Side-chain edits in a minibinder against a bacterial protein

The target was a bacterial putative restriction endonuclease domain-containing protein.

Target sequence: MPLPRQERNYSYADYLTWNEDERWEVLDGIAYMQSAPSRIHQEISGELYRQFANYLQGKSCKVYHAPFCVRLDVEDNDNDVKNVVEPDITIVCDSSKLDKRGCKGTPDLIIEILSPSTAKIDKVFKFNKYEEAGVKEYWILEPDQKIVSVFLLQPNARYGRPEMYTDEDKPTLSIFPDLEIDLNSVFA

Starting minibinder sequence: SEEDEKFDKYVLKKREEVKEITRKALKENGKPFLIDAMVSDVDEMVDEFMRVARQIKKNGGNPLEIFEFLVDLYFGRLKVEIKEPN

Every structure and binding outcome here came from a computed prediction, not a measurement.

The first step, P63H, likely disfavored complex formation, and by a wide predicted margin. The proline, at the start of the binder's helix 3, had no steady target contact, yet with histidine the binder could not be placed reliably. Contacts did not explain this, though proline may have helped start the helix. The starting design remained the baseline, the best design so far.

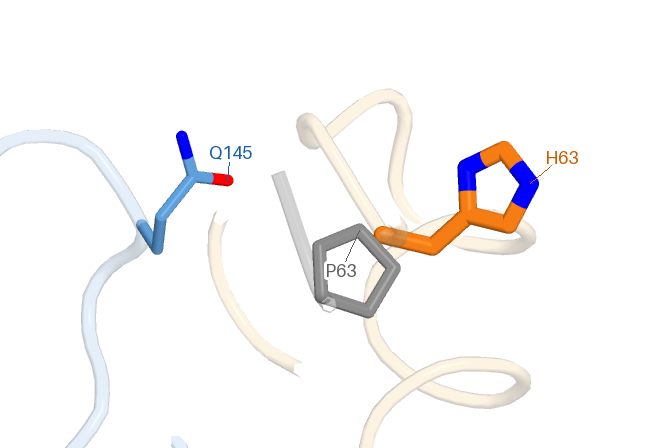
P63H near target Q145, with the old side chain gray, the new one orange and target residues blue. The close-ups each come from a single predicted structure, whose polar contacts are dashed; some don't hold up in repeat predictions, and the text doesn't count them.

Next, R51W+Q55Y+L70Y+E84F was a large predicted loss for binding. In helix 2, R51 had hydrogen-bonded to the backbone of target M164, and Q55 had rested against target T166. L70 in helix 3 had also touched M164, while loop residue E84 had formed a salt bridge with target R158. With aromatics at all these positions, no dependable complex emerged, and no single edit could be blamed.

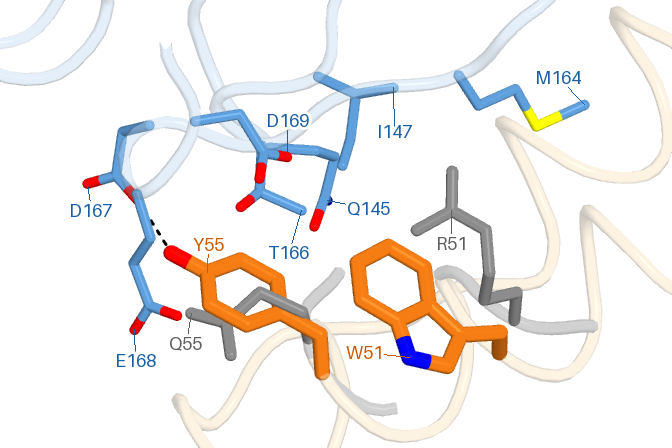
Q55Y and R51W with target M164, T166, D167 and E168.

There was reason to expect that L73S made binding neither stronger nor weaker. The helix 3 leucine had nestled against target V124, F127 and F151, whereas serine made no lasting contact. Elsewhere, binder E48 lost its salt bridge with target R161, but R51 gained one with target D169 and Q55 hydrogen-bonded to target D167. These shifts may have balanced out, and the baseline kept leucine.

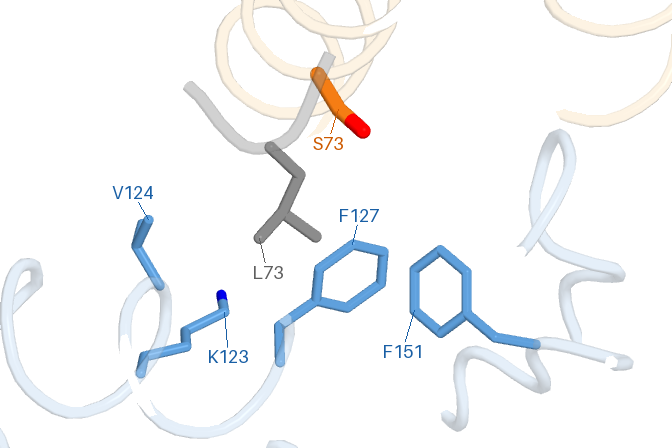
L73S with target V124, F127 and F151.

When F49Y+F69Y+D72P+L73F went into the binder, predicted affinity fell. Positions 49 and 72 gave up faint contacts, Y69 kept target K123 but lost I140, and F73 traded target V124 for P162. Salt bridges to target K120 and R158 also disappeared. Proline may have distorted helix 3, but its effect was not isolated, and the set was dropped.

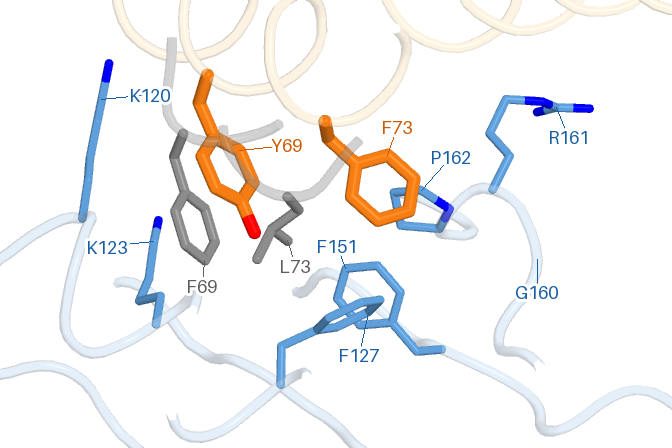
L73F and F69Y with target K123, F127, F151 and P162.

It seemed that L73R left predicted affinity far lower. The leucine's hydrophobic contacts gave way to a model with no trustworthy binding arrangement. Since serine had been tolerated, the trouble was probably less the missing leucine than a long, charged side chain beside target V124, F127 and F151.

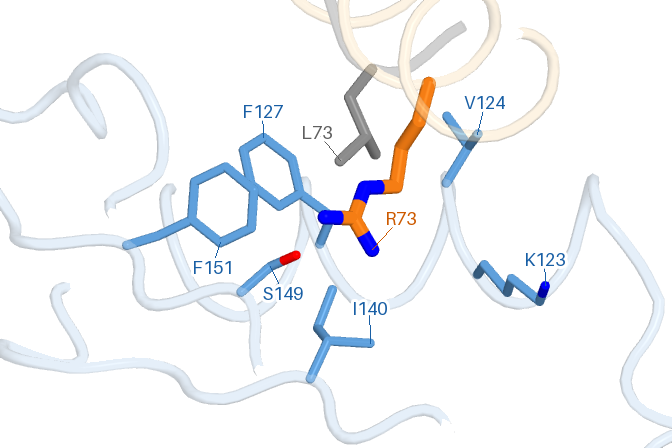
L73R laid onto the earlier design's pose, with target V124, F127, I140 and F151.

In the next step, E84R likely favored complex formation, according to the prediction. This loop position exchanged its salt bridge with target R158 for an arginine lying against that same residue. Like charges usually repel, but arginines can stack their flat ends. New contacts elsewhere may also have helped: binder Q55 hydrogen-bonded to target E168, and binder V80 met target N128. E84R joined the baseline.

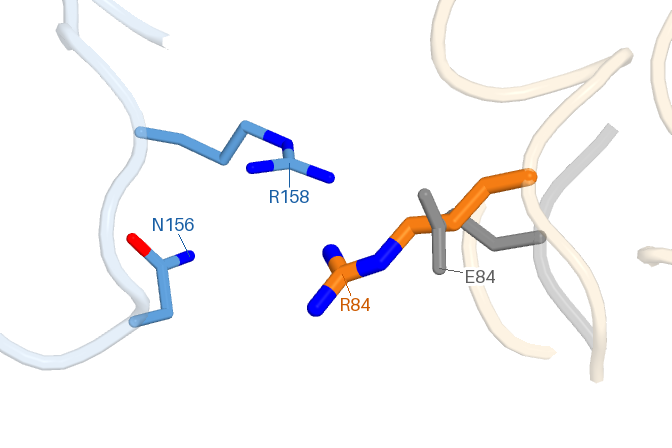
E84R with target N156 and R158.

N59Y was a large loss for computed binding. In helix 2, asparagine had touched target K146 and hydrogen-bonded to target D167, and tyrosine preserved both interactions. Binder E65, however, lost its hydrogen bond to target Q145. The ring may have unsettled its surroundings, though the contacts hardly accounted for so large a drop.

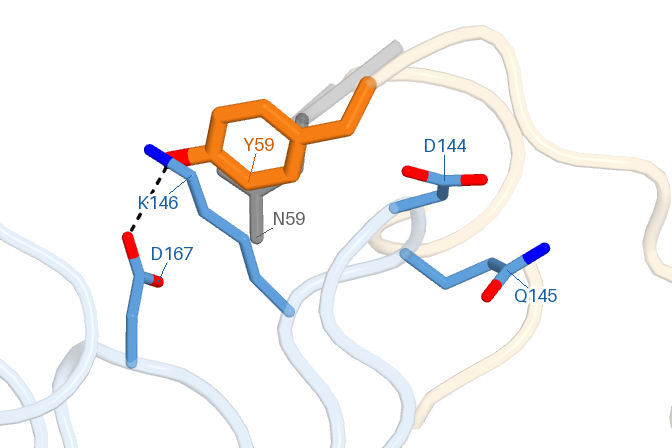
N59Y with target Q145, K146 and D167.

There was reason to expect that G61Q made binding weaker. The loop glycine had only grazed target D144 and Q145. Glutamine pressed against both, but binder N59 lost its hold on target K146 and D167, and binder M45 left target P162. The turn between helices may have needed glycine's small size or backbone freedom.

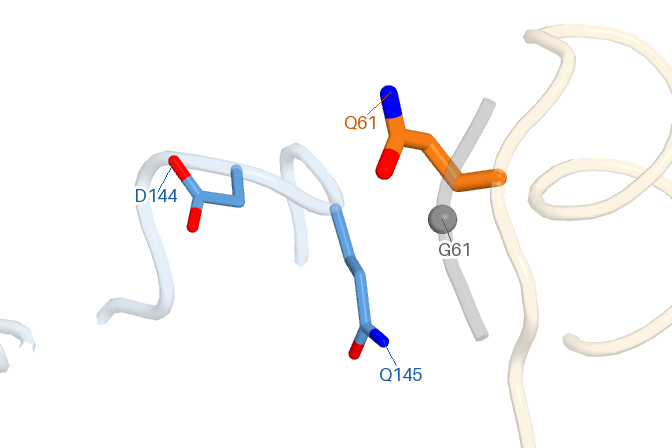
G61Q with target D144 and Q145.

With N62Y in the same loop, modelled affinity fell. Both residues hydrogen-bonded to target Q145 through their backbone, so the contacts offered no explanation. Asparagine stayed.

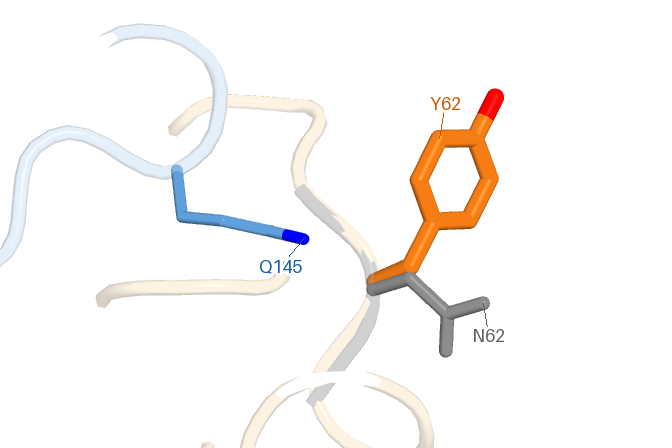
N62Y with target Q145.

L73Q appeared to leave predicted affinity lower. Glutamine still reached target F127 and F151 but not V124. Some contacts formed elsewhere, while binder I66 and F69 lost theirs with target E142 and I140, respectively. Taken with serine and arginine, this suggested that the hydrophobic patch tolerated a small polar residue better than a long one reaching into it.

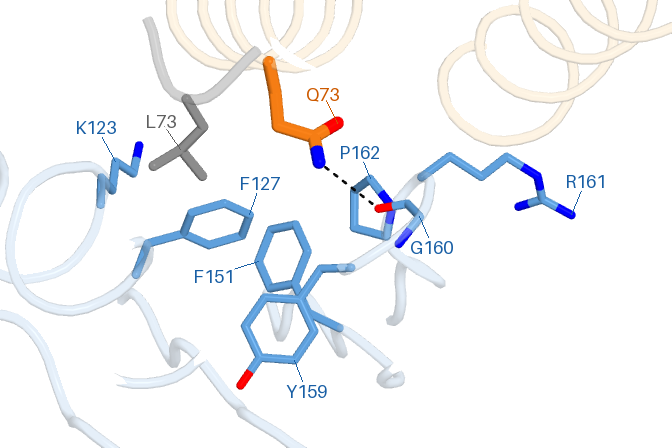
L73Q with target F127, F151, G160 and P162.

V52D+Q55R+N59Q+I66M was predicted to strongly disfavor complex formation. The original residues had lined a surface including target K146, I147, M164 and T166. The variant sat differently, with D52 against target I121, Q59 against target I30, M66 against target V124 and F125, and R55 scarcely engaged. Putting a charge where valine had met M164 was one plausible cause, but it was never tested alone. The baseline still carried only E84R.

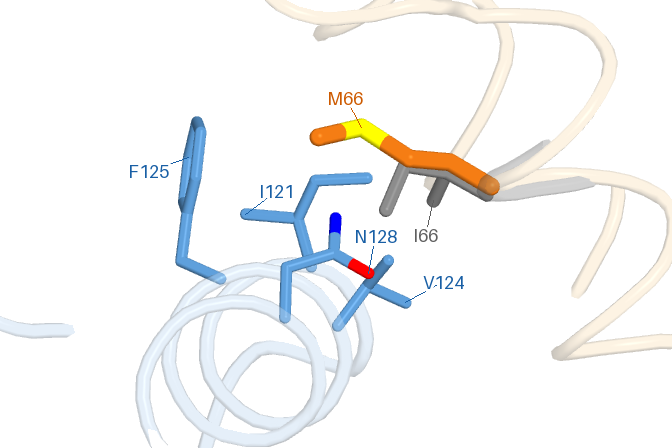
I66M with the old binder laid onto the new pose, beside target I121, V124, F125 and N128.

I66T was a predicted gain for binding. In helix 3, isoleucine had leaned on target E142, Q145 and I147. Threonine stayed against E142 and I147 and added a hydrogen bond to E142, while binder Q55 gained one to target D167. A similarly branched side chain bearing a hydroxyl probably suited the acidic neighbor better. I66T was carried forward alongside E84R.

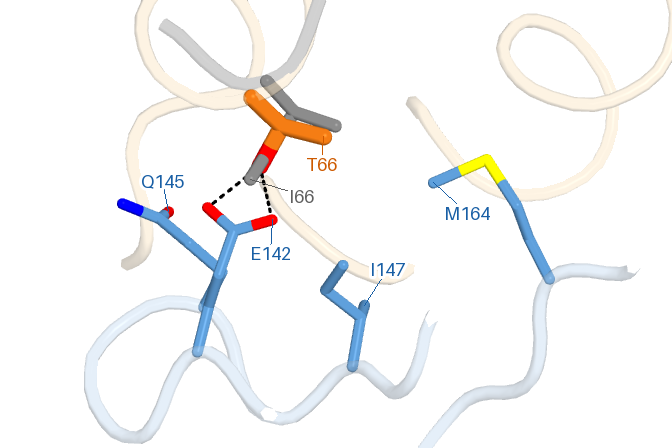
I66T with target E142, Q145 and I147.

R77K could be expected to make binding neither stronger nor weaker. At this helix 3 position, both arginine and lysine hydrogen-bonded to the backbone of target Y159, consistent with one long, positive side chain standing in for another. The baseline kept arginine.

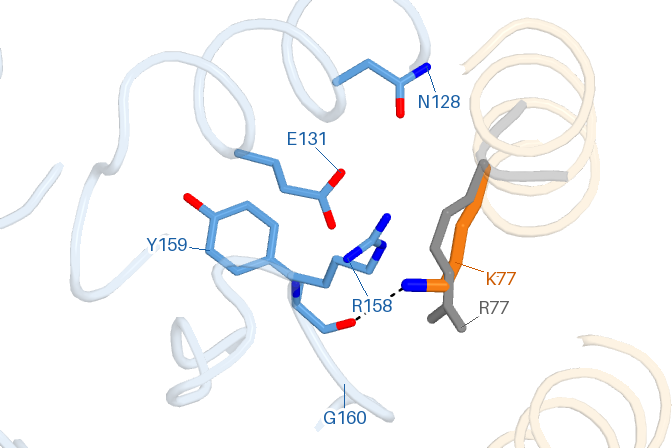
R77K with target E131, Y159 and G160.

When E48L+F69N+R77L+R84E went in, computed affinity fell sharply. In helix 2, L48 still touched target M164 but could not make glutamate's hydrogen bond to that backbone or its salt bridge with target R161. N69 merely brushed target K123, where phenylalanine had also reached L114 and I140. L77 touched target G160 but lost the bond to Y159, and E84 restored the salt bridge with target R158 while undoing an earlier gain. Any of these could have contributed, and none was kept.

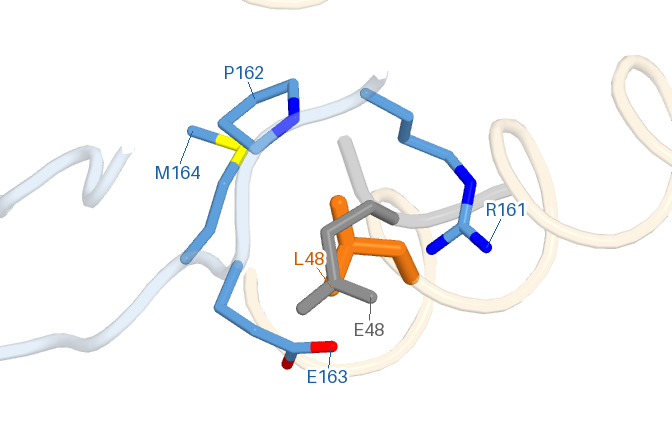
E48L with target R161, E163 and M164.

It seemed that D41Y+E44G+G76S+R77K left predicted affinity higher. In helix 2, Y41 lay against target G160 and R161, where aspartate had hardly reached R161, while G44 gave up most of its contact with that arginine. In helix 3, S76 turned glycine's faint contact with target N128 into a hydrogen bond. K77 kept the bond to target Y159, touched F127 and formed a salt bridge with E131, although binder E81 also came close to that negative charge. R77K alone had been neutral, so the gain presumably needed at least some of the other edits. The whole set entered the baseline.

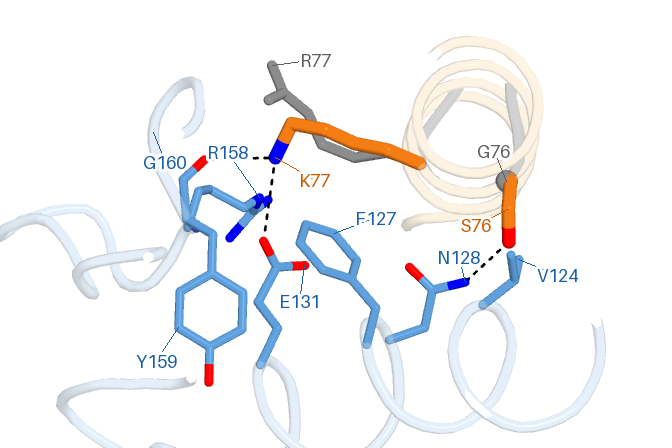
R77K and G76S with target F127, N128, E131 and Y159.

The best design overall thus carried D41Y+E44G+I66T+G76S+R77K+E84R. It had a confidently modelled interface and was predicted to bind far better than the start.

Final sequence: SEEDEKFDKYVLKKREEVKEITRKALKENGKPFLIDAMVSYVDGMVDEFMRVARQIKKNGGNPLETFEFLVDLYFSKLKVEIKRPN

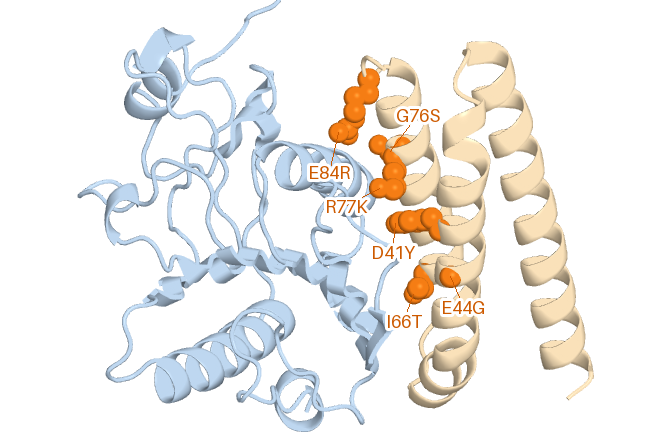
The whole final complex, with the target pale blue, the binder pale orange and side chains that differ from the start as orange spheres.

For this target, the predictions favored a binder whose helix 2 lay along the target's stretch from G160 to E168. That meant an aromatic at binder position 41 and an acid at 48 beside target R161, a compact hydrophobic residue at 52 against target M164, and hydrogen-bonding side chains at 51, 55 and 59. On helix 3, hydrophobic F69, L70 and L73 met target I140, M164, F127 and F151. Around them, the favored design had a hydroxyl at 66 for target E142, another at 76 for target N128, a positive side chain at 77 for target Y159 and E131, and arginine at loop position 84 beside target R158. Only I66T and E84R showed gains on their own, so the other choices were less certain.

The predictions argued for keeping N59, G61, N62 and P63 around the turn between the helices, and against long polar or charged residues at 73, although serine was tolerated there. More tentatively, they disfavored combinations that crowded aromatics around target M164 and T166, put proline inside helix 3, placed a charge at binder position 52 or stripped away the contacts of binder E48 and F69.